Designing a minibinder for Prefoldin subunit 4

The target is Prefoldin subunit 4.

Target sequence: MAATLRKAAINKFAGHSSRITELKEEIEVKKKQLQNLEDACDDIMLTDNDYLMIPHQISDVFISYSQEETQERLEEAKQNLQGETDALESRVKSIQRLLADLKVQLYANFGSNINFEAEES

Starting binder sequence: PSRREIEMAIFDSLQEQVEDAMEEIEDTMSQLSFEQTDIVNELTEADDEASQIFRAIVSLQNQ

Co-folded model of the target and the binder:
């Protein structure tokens, strides 16, 4: 019974460790893909600076509408990102509190044995 | 209840809590965008701490 529960827990831990590694790799791949895209966009912008069509006054009014709409959408995206970031940070703080409480409970029940025999290399 | 039964109940409770924390770390990390590097670092540190607690529980159960 106890050995079976420990085996199941160790298997869950291994699956968790693999999943964390996969998530970190996915984040790094996305970072590289975005950096490559930004580099390509920067090269286009520097090369084609005179390519903008700034035609007649009616077109200038239309361009201003498009820029204003683009800035509004960007601001909405920034606010949404900030809200998501705040929610994620709150989740992290809850995790940190739970882990701190777990360490306190472990110490209270089993003392300093934790620091010496808890770690595997 | 015996001392052994009390210790097993404590281990079971602690094990469940650390497993729940690990699952929450996975879920939180899966929701990150690439621009949230500070949160990635904080979650990595939380995962290291959860791993230490997990190994401590397993080590104590083997005593």
């Amino acid at each position: 019974m106890a050995a079976t529960l420990r085996k199941a827990a160790i298997n869950k831990f291994a699956g968790h460790s693999s999943r964390i590694t996969e998530l970190k790799e996915e984040i790094e791949v996305k970072k590289k893909q975005l950096q490559n895209l930004e580099d390509a966009c920067d090269d286009i912008m520097l090369t084609d600076n005179d390519y903008l069509m700034i035609p007649h006054q009616i077109s200038d009014v239309f361009i201003s509408y498009s820029q204003e709409e683009t800035q509004e959408r960007l601001e909405e995206a920034k606010q949404n990102l900030q809200g998501e970031t705040d929610a994620l940070e709150s989740r992290v703080k809850s995790i940190q509190r739970l882990l701190a409480d777990l360490k306190v409970q472990l110490y209270a029940n089993f003392g300093s044995n934790i620091n010496f025999e808890a770690e595997e290399s | 209840p015996s001392r052994r039964e009390i210790e097993m109940a404590i281990f079971d409770s602690l094990q469940e809590q650390v497993e729940d924390a690990m699952e929450e770390i996975e879920d939180t990390m899966s929701q990150l965008s690439f621009e949230q590097t500070d949160i990635v670092n904080e979650l990595t540190e939380a995962d290291d701490e959860a791993s230490q607690i997990f190994r401590a529980i397993v080590s104590l159960q083997n005593q």

All structures and outcomes described here are computed predictions, and none has been verified by measurement.

Step 1. What does F34G do in the loop between the binder's two helices?

Result: The variant is predicted to bind better than the start and becomes the working design. Binder Phe34 lies against target Lys31 and Leu34, whereas glycine only grazes target Ile27, Lys30 and Lys31. Binder Glu35 takes over the contact with target Leu34, though it nears the like charge of target Glu38, and some packing on target His16, Leu23 and Thr85 is lost. The contacts do not clearly explain the gain; glycine may let the loop turn with less strain.

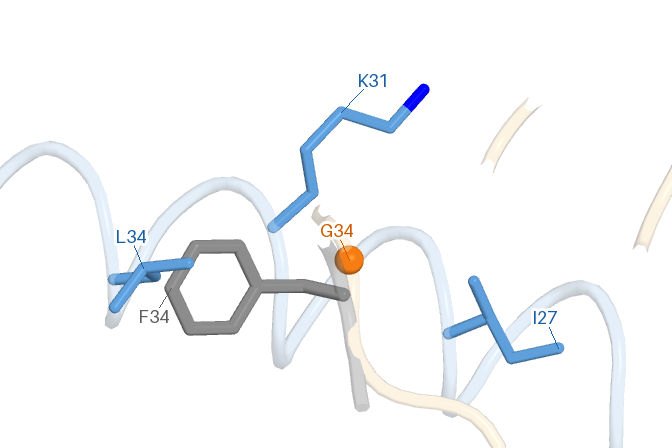
F34G is shown with the old side chain in gray, the new residue in orange and target Ile27, Lys31 and Leu34 in blue. The close-ups each come from a single predicted structure, whose polar contacts are dashed; the discussion ignores those that don't recur across predictions.

Step 2. What happens when F11L and A21I are made in the first helix?

Result: The pair is predicted to strengthen binding, and both mutations are kept. Binder Leu11 touches target Phe110, as the phenylalanine does. Binder Ala21 reaches only target Leu98, but isoleucine extends to Leu99 and Leu102 too. Binder Leu14 gains contact with target Leu102, while binder Ile53 and Phe54 lose target Leu99 and Ile10, respectively. Fuller coverage of the leucine patch is a plausible cause, although neither mutation is tested alone.

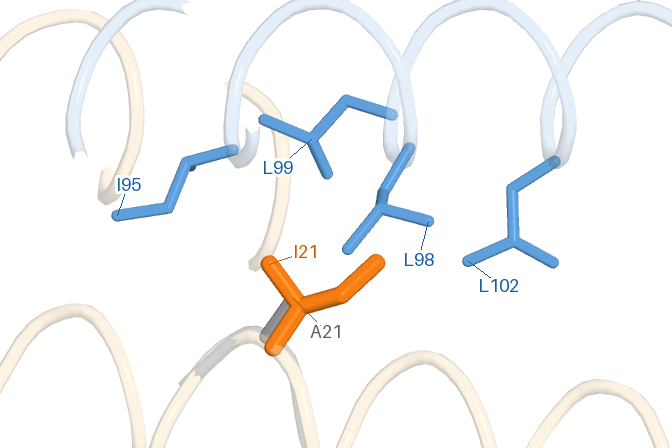
A21I is shown with target Ile95, Leu98, Leu99 and Leu102.

Step 3. How does the binder respond to L60E and N62I, at the end of the second helix?

Result: It is predicted to bind far worse, so both are dropped. In the working design, Leu60 rests on target Phe110 and Ile114, and binder Asn62 only brushes target Arg6. The variant cannot be placed reliably on the target, so its contacts are unknown. A charge beside those nonpolar residues is probably costly, but N62I may contribute.

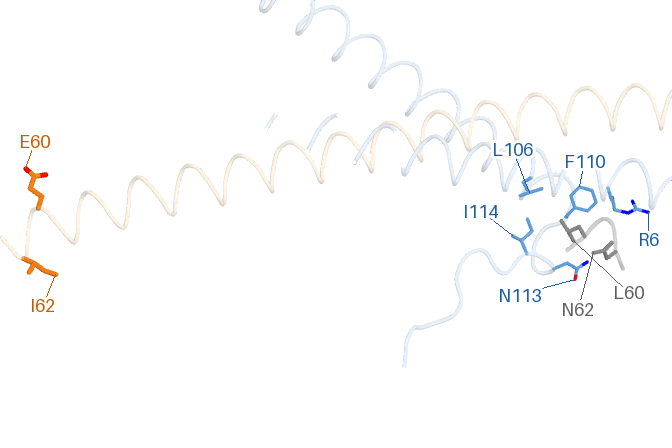
L60E and N62I are overlaid on the working design's pose, with target Arg6, Leu106, Phe110, Asn113 and Ile114.

Step 4. What is the effect of Q31Y, at the end of the first helix?

Result: Predicted binding is about the same, and the binder keeps Gln31. The glutamine hydrogen-bonds to target Arg91, while tyrosine leans against that arginine instead. Binder Ile21 also loses contact with target Leu102. Ring packing may roughly make up for what is lost.

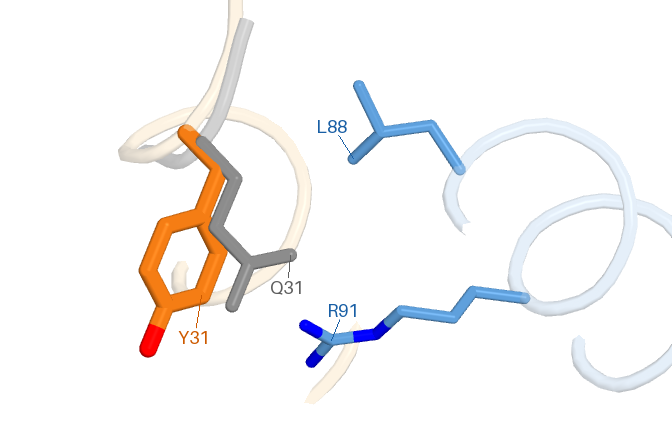
Q31Y is shown beside target Leu88 and Arg91.

Step 5. How does L43K fare in the second helix?

Result: The predicted effect is strongly negative, and the binder keeps Leu43. The leucine sits against target Val92; with lysine, no dependable bound arrangement emerges. As this mutation is made alone, position 43 is clearly sensitive, probably because burying a charge against valine strips away water without supplying a polar partner.

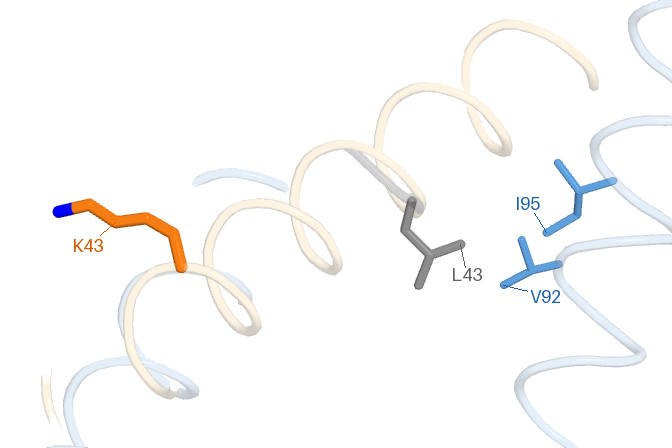
L43K is overlaid on the working design's pose, with target Val92 and Ile95.

Step 6. What follows from M22H in the first helix, E35V in the loop and I39Y in the second helix?

Result: The variant comes out far behind in the prediction and is set aside. Binder His22 keeps the methionine's contacts with target Phe13 and His16 and adds a hydrogen bond to target Ser17. Binder position 35 moves from target Leu34 to Leu81, Glu84 and Leu88. Binder Tyr39 hydrogen-bonds to target Glu89, which isoleucine merely touches, and reaches target Val92. Salt bridges rearrange, and binder Gln17 and Ile21 lose target Leu102. New hydrogen bonds evidently guarantee nothing, and the contacts single out no culprit.

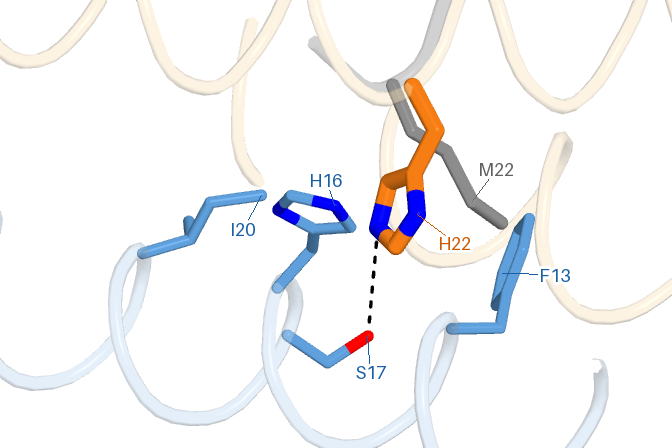
M22H is shown with target Phe13, His16, Ser17 and Ile20.

Step 7. What do T37D and I53Y do in the second helix?

Result: The predicted effect is roughly neutral, and neither is kept. Binder Asp37 forms a salt bridge with target Lys31, which threonine hardly reaches. Binder Ile53 touches target Lys103, and tyrosine adds target Leu99, Leu102, Leu106 and Phe116. However, binder Leu14, Gln17 and Ile21 all lose target Leu102, so the large ring may simply replace packing that the first helix already supplies.

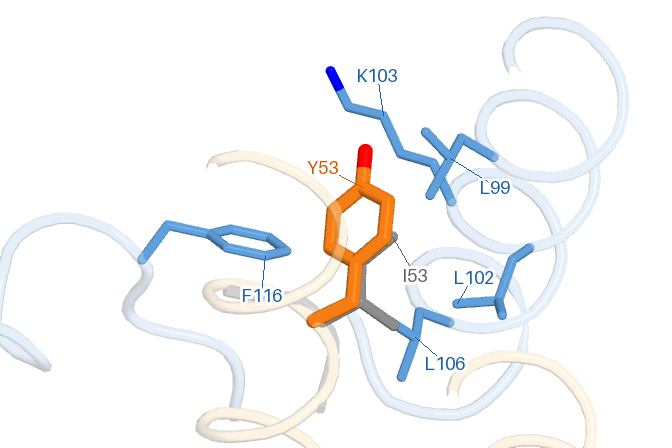
I53Y is shown with target Leu99, Leu102, Lys103, Leu106 and Phe116.

Step 8. How does T28L, in the first helix, compare with the working design?

Result: The two come out about level in the prediction, so the binder keeps Thr28. Threonine both touches and hydrogen-bonds to target Arg91. Leucine retains the contact but has no hydroxyl for the bond. Binder Asp27 gains a salt bridge to the same arginine, which may compensate, while binder Leu14 loses target Leu102.

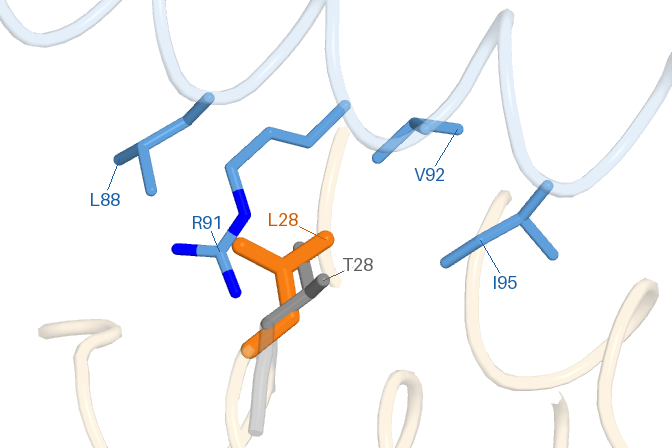
T28L is shown with target Leu88, Arg91, Val92 and Ile95.

Step 9. What happens with E26Y in the first helix and L43T in the second?

Result: This is a much poorer predicted binder, and both mutations are discarded. Binder Glu26 hydrogen-bonds to target His16 and lies against target Arg19 and Ile20, while binder Leu43 covers target Val92. The variant's placement is too uncertain to give new contacts. Step 5 makes losing the leucine a reasonable suspect, but the bulky tyrosine could also be responsible.

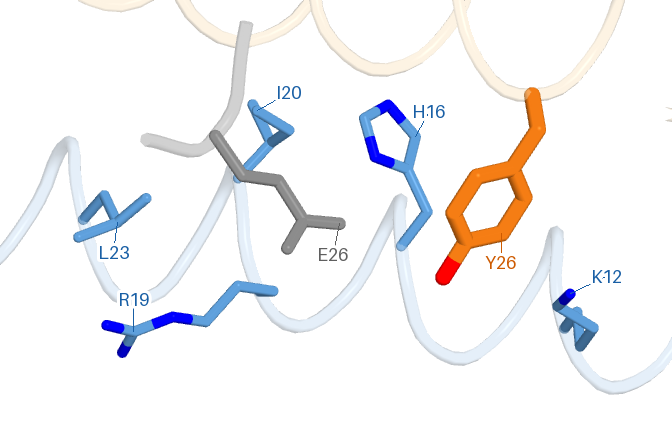
E26Y is overlaid on the working design's pose, with target Lys12, His16, Arg19, Ile20 and Leu23.

Step 10. What does M29L do in the first helix?

Result: It leaves predicted binding essentially unchanged and is not adopted. Binder Met29 spans target Ile20, Leu23 and Lys24. The shorter leucine keeps Ile20 and Leu23, and binder Leu60 picks up target Asn113. Either side chain seems adequate for this nonpolar patch.

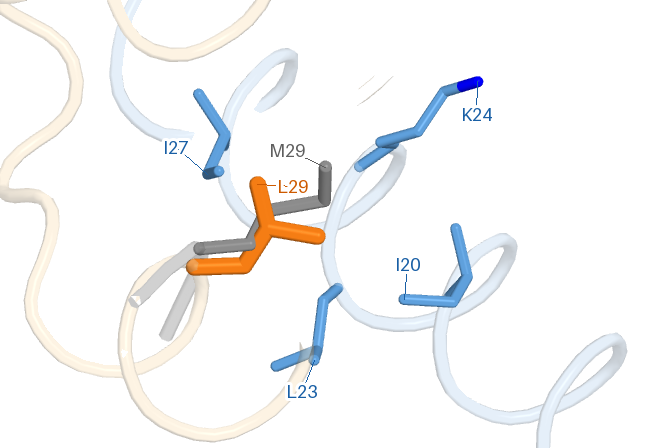
M29L is shown with target Ile20, Leu23, Lys24 and Ile27.

Step 11. What comes of combining M22Q and Q31Y in the first helix with N62D in the second?

Result: The variant is predicted to bind about as well, and the working design stands. Binder Gln22 keeps the methionine's contact with target His16 but loses Phe13. Binder Tyr31 gives up the hydrogen bond to target Arg91, and the loop loses its hydrogen bonds to target Lys30 and Thr85. In return, binder Asp62 turns a faint contact with target Arg6 into a salt bridge, and others form with target Lys12 and Arg91. The gains and losses may cancel.

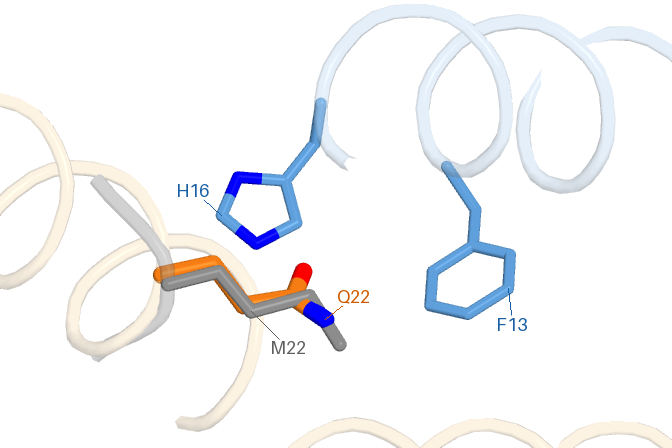
M22Q is shown beside target Phe13 and His16.

Step 12. What is the effect of L14Y in the first helix?

Result: The prediction shows little difference, and the mutation is left out. Like binder Leu14, tyrosine contacts target Leu102, Gln105 and Leu106. It also reaches target Phe110 and hydrogen-bonds to target Asn109, but binder Ile10 loses that asparagine and binder Ile21 loses target Leu102. The ring appears to fit at its neighbors' expense.

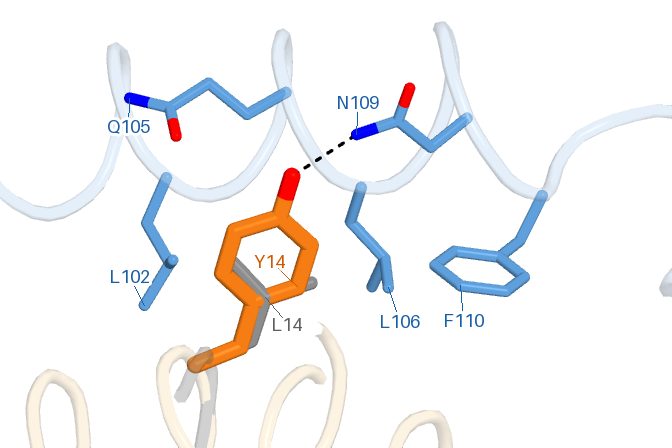
L14Y is shown with target Leu102, Gln105, Leu106, Asn109 and Phe110.

Step 13. How does the binder respond to L14I and E19L in the first helix and V40L in the second?

Result: It comes out ahead in the prediction, and all three join the working design. Binder Ile14 keeps the leucine's contacts with target Leu102, Gln105 and Leu106, and binder Leu40 touches target Ile27 as valine does. Binder Leu19 trades a salt bridge with target Lys12 for packing against that lysine and target Ala9. Binder Asp12 gains a salt bridge to target Arg6, and binder Gln15 and Phe54 reach target Ala9 and Ile10, respectively. A closer fit along this stretch may explain the gain, though the credit cannot be divided among the mutations.

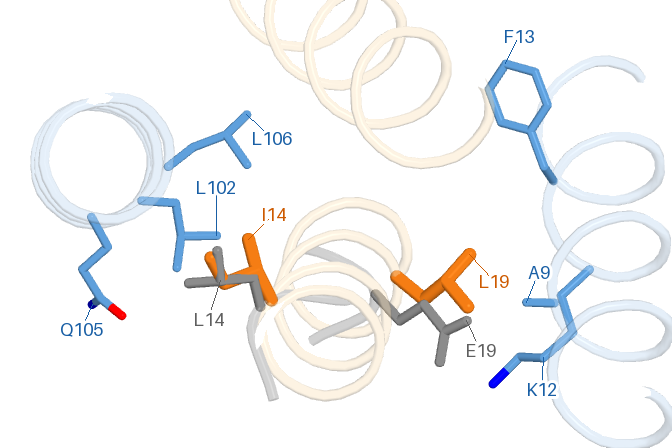
L14I and E19L are shown with target Ala9, Lys12, Phe13, Leu102, Gln105 and Leu106.

Step 14. How does E42F fare in the second helix?

Result: It is about neutral for predicted binding, so the binder keeps Glu42. The glutamate touches target Val92 and lies near the like charge of target Glu89. Phenylalanine preserves the valine contact and removes the charge, which suggests that this repulsion costs little, perhaps because water screens it.

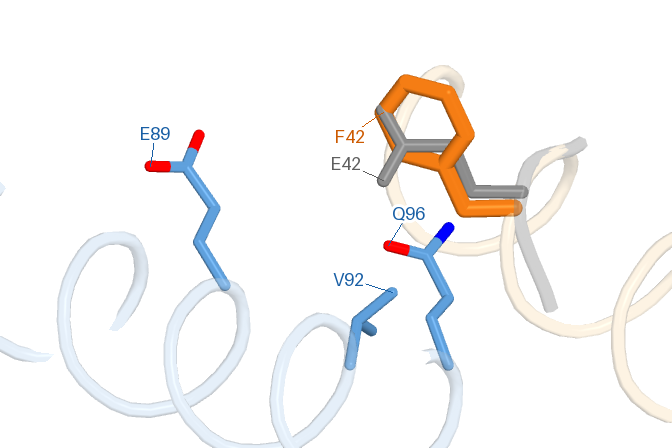
E42F is shown with target Glu89, Val92 and Gln96.

Step 15. What happens when I25W is made in the first helix?

Result: The mutation is predicted to weaken binding greatly and is rejected. Binder Ile25 rests on target Ile95, whereas tryptophan lies against target His16 and Ile20. Binder Asp47 loses target Ile20, binder Thr44 loses its hydrogen bond to target Lys24, and binder Ile21 loses target Leu102. Although binder Asp27 gains a salt bridge to target Arg91, the ring is probably too large for the space and disturbs the surrounding fit.

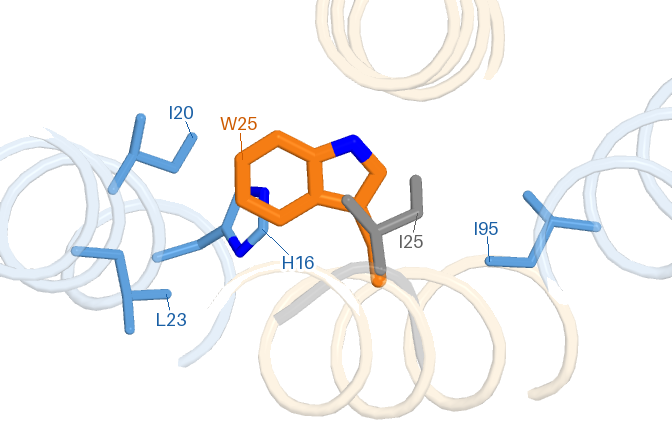
I25W is shown with target His16, Ile20, Leu23 and Ile95.

Step 16. What follows from L19W and Q31W in the first helix, together with E35M in the loop?

Result: Predicted binding is far weaker, and none is carried forward. In the working design, Leu19 contacts target Ala9 and Lys12, Gln31 touches target Leu88 and hydrogen-bonds to target Arg91, and Glu35 lies on target Leu34. The variant yields no trustworthy complex. The tryptophans may crowd the interface, but the cause is unresolved.

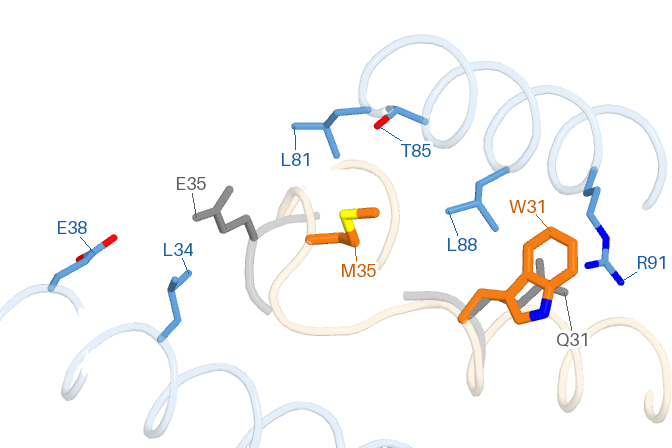
E35M and Q31W are overlaid on the working design's pose, with target Leu34, Glu38, Leu81, Thr85, Leu88 and Arg91.

Step 17. What do E42T, D47E and Q52I do in the second helix?

Result: They give a comparable predicted binder and are not retained. Binder Thr42 keeps target Val92, adds Gln96 and removes the charge near target Glu89. Binder Glu47 stays on target Ile20 but swaps the aspartate's hydrogen bond to target His16 for a salt bridge with target Lys24. Binder Ile52 settles against target Phe116, which glutamine only skims. Losses elsewhere, including binder Thr44's hydrogen bond to target Lys24, may offset these additions.

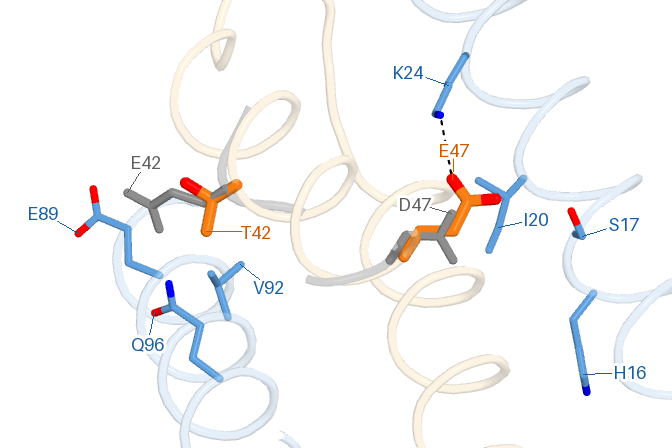
D47E and E42T are shown with target His16, Ser17, Ile20, Lys24, Glu89, Val92 and Gln96.

Step 18. What comes of combining E7M and I14E in the first helix with F54I in the second?

Result: The variant is predicted to bind much worse, and the working design stands. Beforehand, binder Glu7 touches target Phe110, binder Ile14 sits on target Leu102, Gln105 and Leu106, and binder Phe54 covers target Ala9, Ile10 and Phe13. Afterward, the binder's position is uncertain. A charge against the leucines and the loss of the aromatic ring are both plausible causes, but no mutation is isolated.

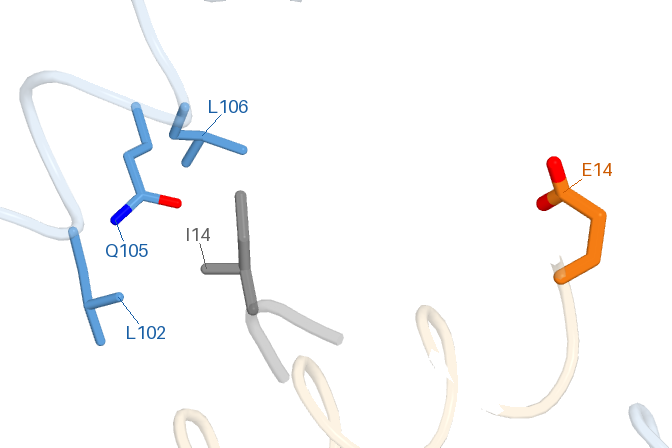
I14E is overlaid on the working design's pose, with target Leu102, Gln105 and Leu106.

The best design overall comes from step 13. It carries F11L, L14I, E19L, A21I, F34G and V40L and is predicted to bind far better than the start.

Final binder sequence: PSRREIEMAILDSIQEQVLDIMEEIEDTMSQLSGEQTDILNELTEADDEASQIFRAIVSLQNQ

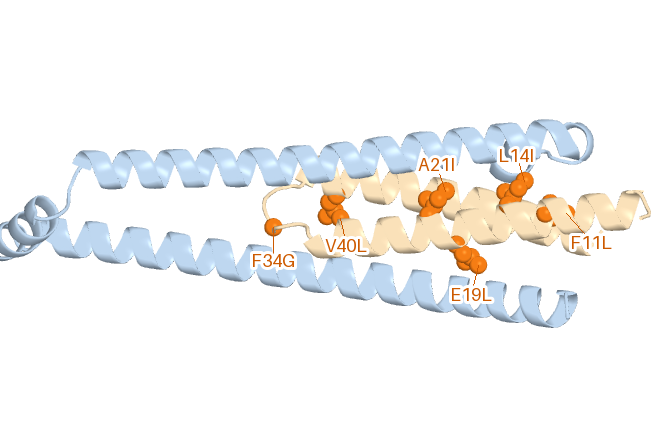
The final complex is shown with the target in pale blue, the binder in pale orange and the side chains that differ from the start as orange spheres.

For this target, the predictions favor medium-sized nonpolar side chains along the interface. Binder Ile14 and Ile21 cover the target's leucines from Leu98 to Leu106, binder Ile25 meets target Ile95, and binder Leu43 meets target Val92. Along the target's other helix, from Ala9 to Ile27, the packing comes from binder Leu19, Met22, Leu40 and Phe54, with methionine or leucine at position 29. Glycine is favored over phenylalanine at binder loop position 34, while the other retained mutations are supported only in groups.

In the modelled complex, polar residues complete the fit: binder Glu24, Thr28 and Gln31 engage target Arg91, binder Glu26 and Asp47 hydrogen-bond to target His16, and binder acids pair with target Arg6, Lys12 and Lys103. Several polar contacts can be exchanged with little predicted effect, and extra contacts often bring no advantage when neighbors lose theirs.

The predictions argue most directly against lysine at binder position 43 and tryptophan at position 25. With less certainty, since these occur in combinations, they also discourage glutamate at binder positions 14 and 60 and paired tryptophans at 19 and 31. They favor keeping charge off the nonpolar patches and matching each side chain to the room available.